Interviewer: Which surface of the target, YukD from Bacillaceae, does this nanobody cover?

The target sequence is: MATQSHINVTVDFSLCQDGAYDVRIPIGQPVKQLIGNIIDALKLDVRKEELFAMQVPLKQLILADDDRIAAFPITNGDVLVVLPSTSARTNVS

The starting nanobody is: QLQLVESGGGLVQAGGSMRLSCAASRNFNGNNLGWHRQAPGKQRELVAKILDDLEVYADSVKGRFTISRDNTKNTVYLQMNSLKVEDTAVYYCAATDRYGGEEYWGQGTQVTVSS

Structure prediction before any mutation:
């Protein structure tokens, strides 16, 4: 029996001057590790930065650093937008 | 030196299933592991990749194929379901260093899907 440890999402790198990609992601990894793995697996020409974040605009969610997909109401078919750290600097929270 | 050996190919009827295996000669931590295929007269194309637990699929196989790995056996698998005639190709196992450009390729295994 297959475990429910993954979801199918679209990861959108348009704010990092790349495209959107359909991937099957593990939900238990820190977002920092996940973004790096996606960049490496797809061989994207995207500079890895400290403090990468993901946004799920339709659900008003932001995940960064040690956040994990499993802790948020993110499901199959969601679009996760990657935010470069230099454009997402904020003094909120 | 990492060496990759594919197995499990053969002849199968359309709608059938087949599982390919790729045995690695040593531990492949940190490598992008993947399956590519090349049909006669066509360019070699990515089918699926796995890095850690992240999985990537070509649009043409999404929902039908599943990539997986077993680190205790140094083996990567491609489970192919709902096979179509257009899936006919030589399937190659590949490994790429996650930080560098070295590529390791197997010899390939033929998959033939008959109608």
């Amino acid at each position: 029996m297959a475990t429910q440890s993954h979801i199918n999402v679209t990861v959108d790198f348009s704010l990092c001057q790349d495209g959107a990609y359909d991937v099957r992601i593990p939900i238990g990894q820190p977002v920092k590790q996940l973004i790096g793995n996606i960049i490496d697996a797809l061989k994207l020409d995207v500079r890895k930065e400290e403090l990468f974040a993901m946004q799920v605009p339709l659900k008003q969610l932001i995940l960064a650093d040690d956040d994990r997909i499993a802790a948020f109401p993110i499901t199959n078919g969601d679009v996760l937008v990657v935010l470069p750290s230099t454009s997402a600097r904020t003094n909120v929270s | 030196q990492l060496q990759l050996v594919e197995s499990g190919g053969g002849l199968v009827q359309a709608g059938g299933s087949m599982r390919l295996s790729c045995a690695a000669s040593r531990n492949f931590n940190g490598n992008n592991l993947g399956w590519h295929r090349q049909a006669p007269g066509k360019q070699r194309e990515l089918v699926a990749k796995i890095l850690d637990d992240l999985e990537v699929y070509a649009d043409s196989v999404k929902g039908r194929f599943t990539i997986s790995r077993d680190n205790t056996k140094n083996t990567v698998y491609l489970q192919m379901n709902s096979l179509k005639v257009e899936d006919t190709a030589v399937y190659y196992c590949a490994a790429t260093d996650r930080y560098g450009g070295e590529e390791y390729w197997g010899q390939g295994t033929q998959v033939t899907v008959s109608s």

Designer: It covers a strand around target Arg24 and a helix carrying Asn37, Asp40 and Ala41. All structures and binding effects here come from computation rather than measurement. Residues are numbered sequentially along each chain, not by an antibody scheme.

Interviewer: In the first round, is complex formation favoured or disfavoured by D53M?

Designer: Disfavoured, the prediction says. Asp53, in the binder's CDR2, rests against target Pro26 and hydrogen-bonds through its backbone to target His6. Methionine keeps the backbone but replaces a short acid with a longer, nonpolar chain. The variant has no reliable pose, so its contacts are unknown. The start remains the incumbent, the best design so far.

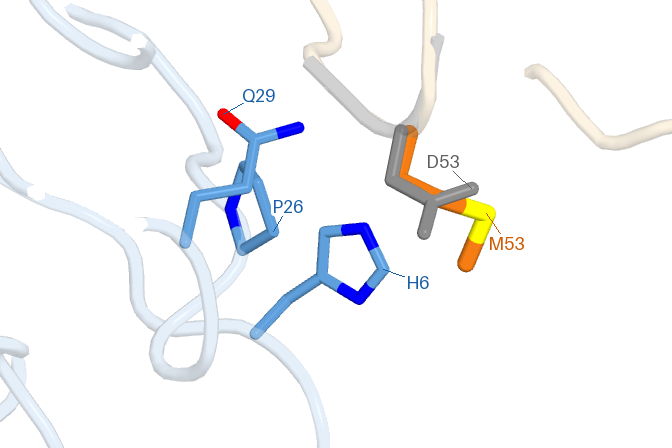
D53M is shown with the old side chain gray, the new one orange, and target His6, Pro26 and Gln29 blue. Only one of the repeated predictions is pictured each time, with dashes for its possible hydrogen bonds; the text counts only contacts that most of the models share.

Interviewer: Does D52Y strengthen or weaken the complex?

Designer: It is predicted to weaken it. The binder's Asp52, also in CDR2, hydrogen-bonds to Asn37 on the target helix. With tyrosine the binder cannot be placed with confidence, perhaps because a bulky ring fits poorly where a small polar group sits.

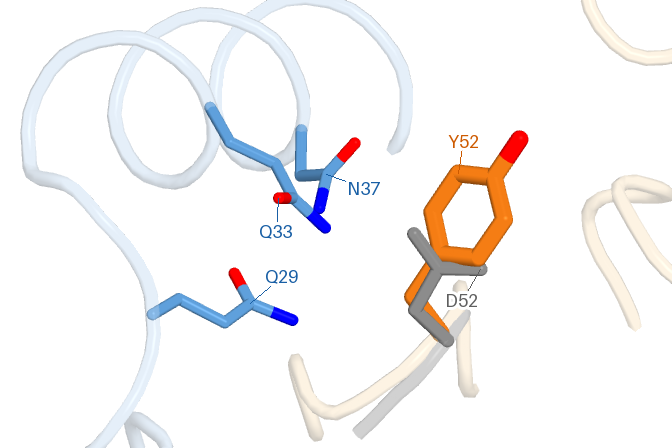
D52Y is laid onto the earlier design's pose beside target Gln29, Gln33 and Asn37.

Interviewer: How does E55L alter the way the binder recognises the target?

Designer: Predicted recognition worsens. Glu55 in CDR2 lies against target Arg24, forming a backbone-to-backbone hydrogen bond and a salt bridge with it. Leucine has no charge to offer the arginine, a likely cost, though its pose is too uncertain to read.

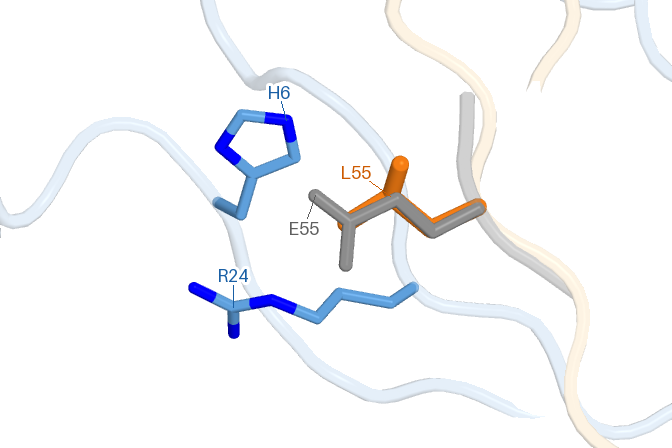
E55L is overlaid on the earlier design's pose with target His6 and Arg24.

Interviewer: Do E55K and E103D together favour or disfavour complex formation?

Designer: They disfavour it in the model, and no dependable pose emerges. Lysine would face target Arg24 with a like charge, while aspartate shortens the CDR3 acid that forms a salt bridge with target Lys43. Either swap could be responsible.

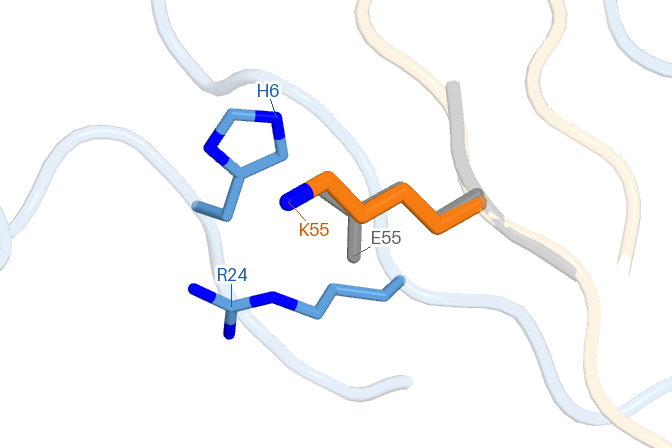
E55K is laid onto the earlier design's pose near target His6 and Arg24.

Interviewer: Does Y99R make the complex stronger or weaker?

Designer: Stronger, by prediction, and this variant becomes the incumbent. Neither tyrosine nor arginine at this CDR3 position holds a lasting contact with the target in this round, so the contacts don't explain the gain.

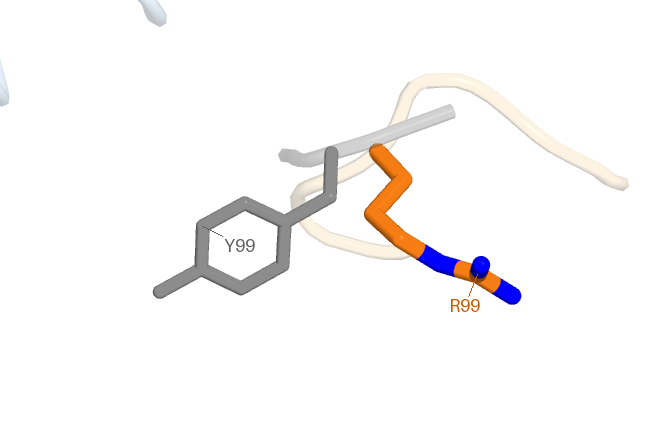
Y99R is shown with no target residue close enough to draw.

Interviewer: What does D53K do to recognition?

Designer: Modelled recognition becomes far worse. The binder's Asp53 meets target His6 and Pro26, whereas the lysine variant has no clear placement. Since methionine also loses ground here, the site may prefer an acid, although no salt bridge accounts for that.

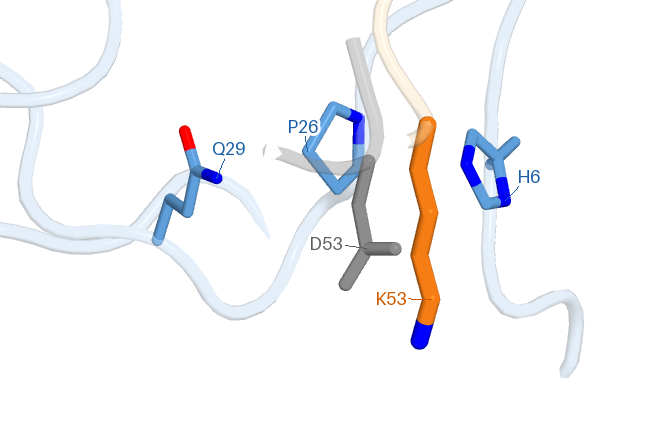
D53K appears with target His6, Pro26 and Gln29.

Interviewer: Is complex formation favoured or disfavoured by F28L with D53E?

Designer: Favoured, as computed, and both are carried forward. Glu53 keeps the charge, the backbone bond to target His6 and the contact with Pro26. Position 28, in CDR1, has no consistent target contact as phenylalanine or leucine.

Elsewhere, binder Asn32 gains a hydrogen bond to the backbone of target Ala41, binder Asp52 bonds to target Gln29 through its side chain instead of its backbone, and binder Glu103 regains its salt bridge with target Lys43. This round cannot credit either swap alone.

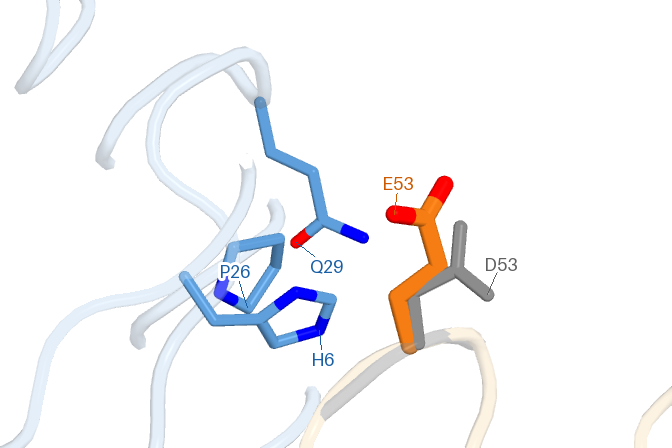
D53E is shown beside target His6, Pro26 and Gln29.

Interviewer: Does L51S strengthen or weaken the complex?

Designer: It greatly weakens the predicted complex. Leu51 in CDR2 lies along the target helix, touching Asn37, Asp40 and Ala41. Serine is small and polar and would probably leave that patch uncovered, but there is no trustworthy pose to confirm it.

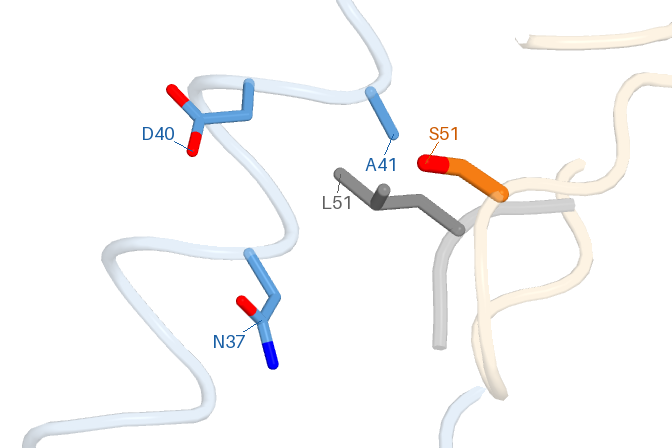
L51S appears with target Asn37, Asp40 and Ala41.

Interviewer: How does recognition change with E55H?

Designer: It worsens sharply in the prediction, and the binder's placement becomes uncertain. Histidine is polar but mostly uncharged, a poor substitute in the salt bridge with target Arg24. Leucine, lysine and histidine all remove the acid, which suggests that the charge matters.

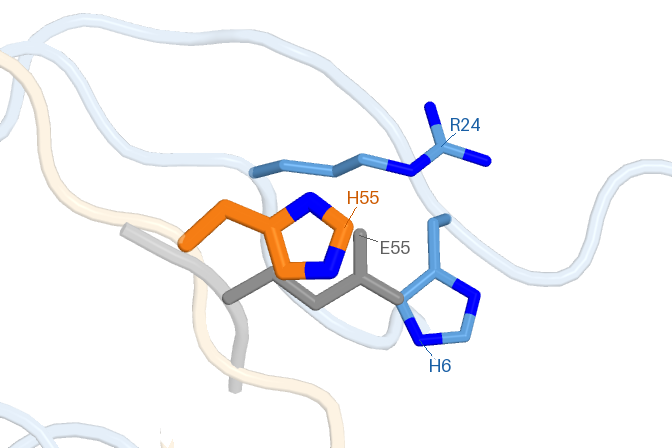
E55H is shown near target His6 and Arg24.

Interviewer: Do D52T and Y57E favour or disfavour complex formation?

Designer: The pair is predicted to disfavour it heavily. In the incumbent, Asp52 hydrogen-bonds to target Gln29, Gln33 and Asn37, and the binder's Tyr57 leans on target Arg24. Threonine lacks the carboxylate and glutamate lacks the ring. The pose is unresolved, and the effects of the swaps cannot be separated.

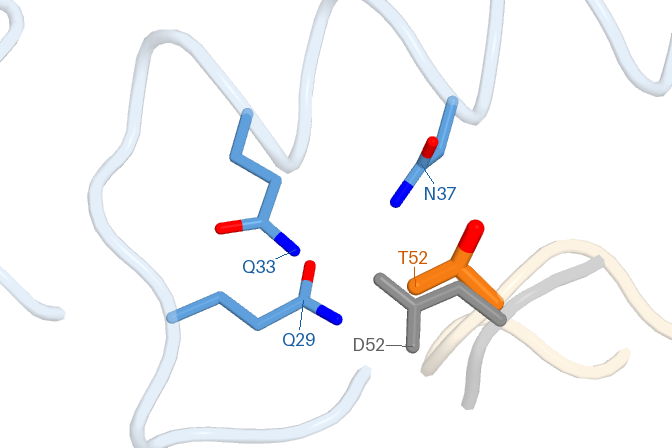
D52T is overlaid on the earlier design's pose with target Gln29, Gln33 and Asn37.

Interviewer: Is the complex stronger or weaker with L51H?

Designer: Much weaker, according to the model, with no settled pose. Histidine has more bulk than serine, yet neither stands in for leucine against target Asn37, Asp40 and Ala41. I infer that this spot prefers a nonpolar, aliphatic side chain.

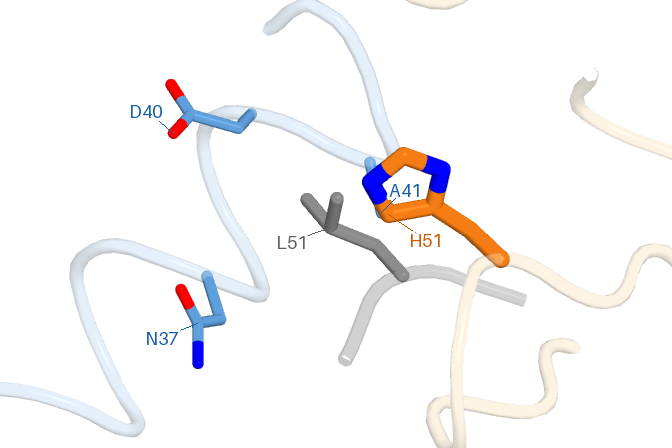
L51H is shown beside target Asn37, Asp40 and Ala41.

Interviewer: How does L54I alter recognition?

Designer: Predicted recognition is about the same, so the incumbent keeps Leu54. This CDR2 leucine nestles between strand and helix, against target Val23, Ile25, Asn37 and Ile38. Isoleucine trades Val23 for Ala41 and keeps the rest. Neighbouring contacts shift too: binder Leu51 loses touch with target Asn37, and binder Asn32 loses its bond to the backbone of target Asp40. The largely hydrophobic patch seems to accept either shape.

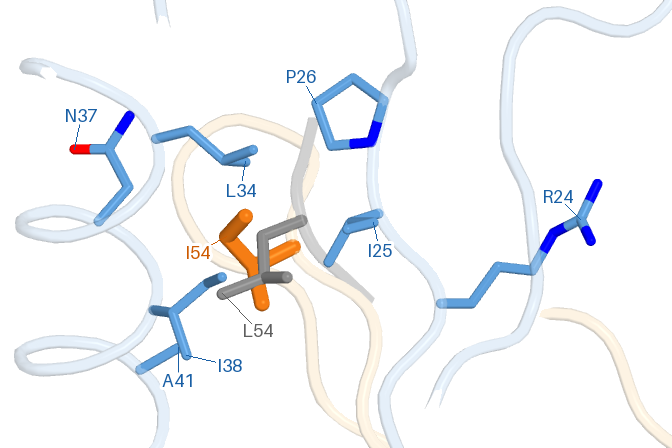
L54I appears among target Arg24, Ile25, Pro26, Leu34, Asn37, Ile38 and Ala41.

Interviewer: Is complex formation favoured or disfavoured by N32I?

Designer: Favoured in the prediction, and the swap joins the incumbent. Asn32 in CDR1 hydrogen-bonds to the backbone of target Asp40 and Ala41 and sits against Ala41. Isoleucine gives up those bonds and keeps only the packing. A nonpolar side chain may suit alanine's methyl group better, and hydrogen bonds can add little when they merely replace bonds to water.

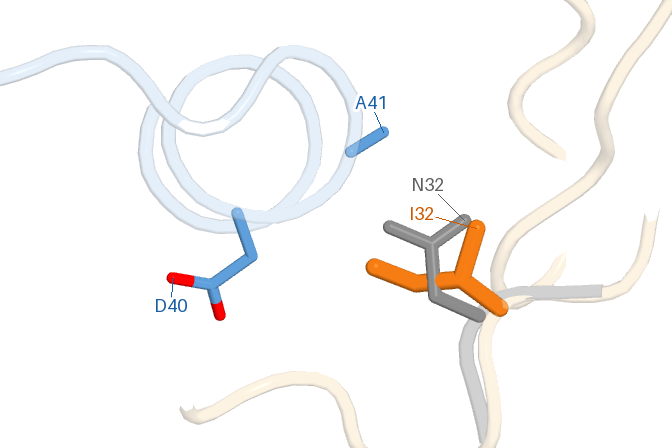
N32I is shown with target Asp40 and Ala41.

Interviewer: Does E53D strengthen or weaken the complex?

Designer: It does neither to any clear degree, as modelled, so Glu53 stays. Both acids touch target Pro26 and make the backbone bond to His6. Next door, binder Asp52 exchanges its side-chain hydrogen bonds for a backbone bond to target Gln29 and close contact with Asn37. The tie hints that F28L contributed to the earlier joint gain, though position 32 has changed since.

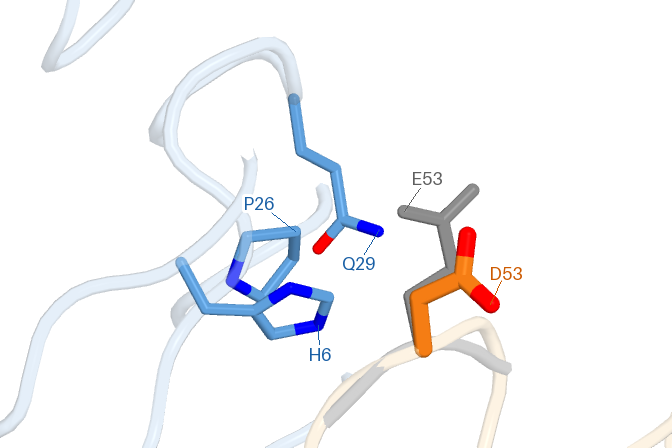
E53D appears beside target His6, Pro26 and Gln29.

Interviewer: What happens to recognition with Y57K?

Designer: It is expected to worsen greatly. Tyr57 in CDR2 offers target Arg24 an aromatic ring, a common partner for arginine. Lysine removes that surface, as glutamate does in the earlier pair, and may add charge repulsion. Its own contacts cannot be reliably assigned.

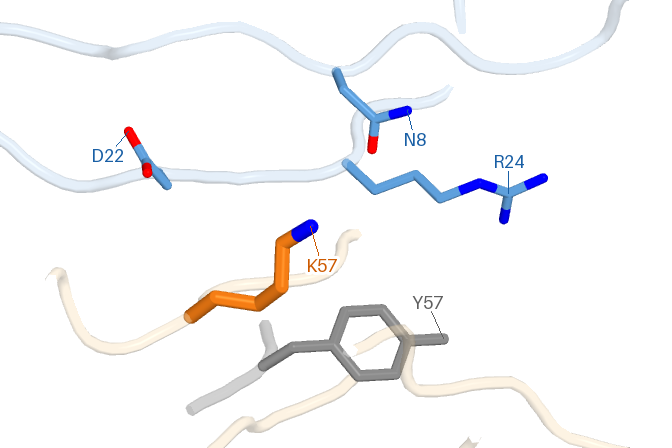
Y57K is shown with target Asn8, Asp22 and Arg24.

Interviewer: Does D52H favour or disfavour complex formation?

Designer: It strongly disfavours it in the prediction, leaving the pose in doubt. The binder's Asp52 reaches the amides of target Gln29, Gln33 and Asn37. Histidine, tyrosine and threonine can all form hydrogen bonds, so what they lack is probably the compact, charged acceptor that aspartate provides.

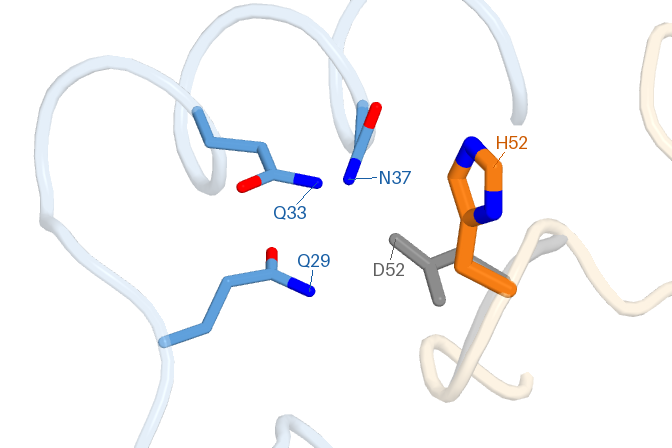
D52H appears near target Gln29, Gln33 and Asn37.

Interviewer: Which design ranks highest overall?

Designer: The one carrying F28L, N32I, D53E and Y99R. It is predicted to bind far better than the start, with a confidently modelled interface.

Its sequence is: QLQLVESGGGLVQAGGSMRLSCAASRNLNGNILGWHRQAPGKQRELVAKILDELEVYADSVKGRFTISRDNTKNTVYLQMNSLKVEDTAVYYCAATDRRGGEEYWGQGTQVTVSS

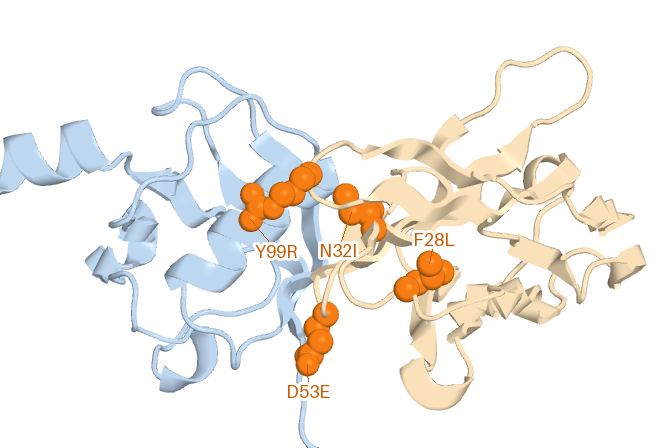
The whole final complex is shown with the target pale blue, the binder pale orange, and side chains that differ from the start as orange spheres.

Interviewer: What does this target want from a binder?

Designer: The predictions favour an interface carried by CDR2. On the binder, that means leucine at 51 against the helix, aspartate at 52 among the target's amides, either acid at 53, and leucine or isoleucine at 54. Target Arg24 is best met by glutamate at 55 and an aromatic ring at 57.

Outside CDR2, they favour nonpolar isoleucine at 32 beside target Ala41. Binder Leu28 and Arg99 belong to the best design, though no contact explains a benefit. Salt bridges from binder Lys62 to target Asp22 and from binder Arg98 to target Asp40 are present, but no swap tests them.

The predictions argue against polar side chains at 51, rings at 52, giving up the acids at 52, 53 or 55, and placing a positive charge beside target Arg24.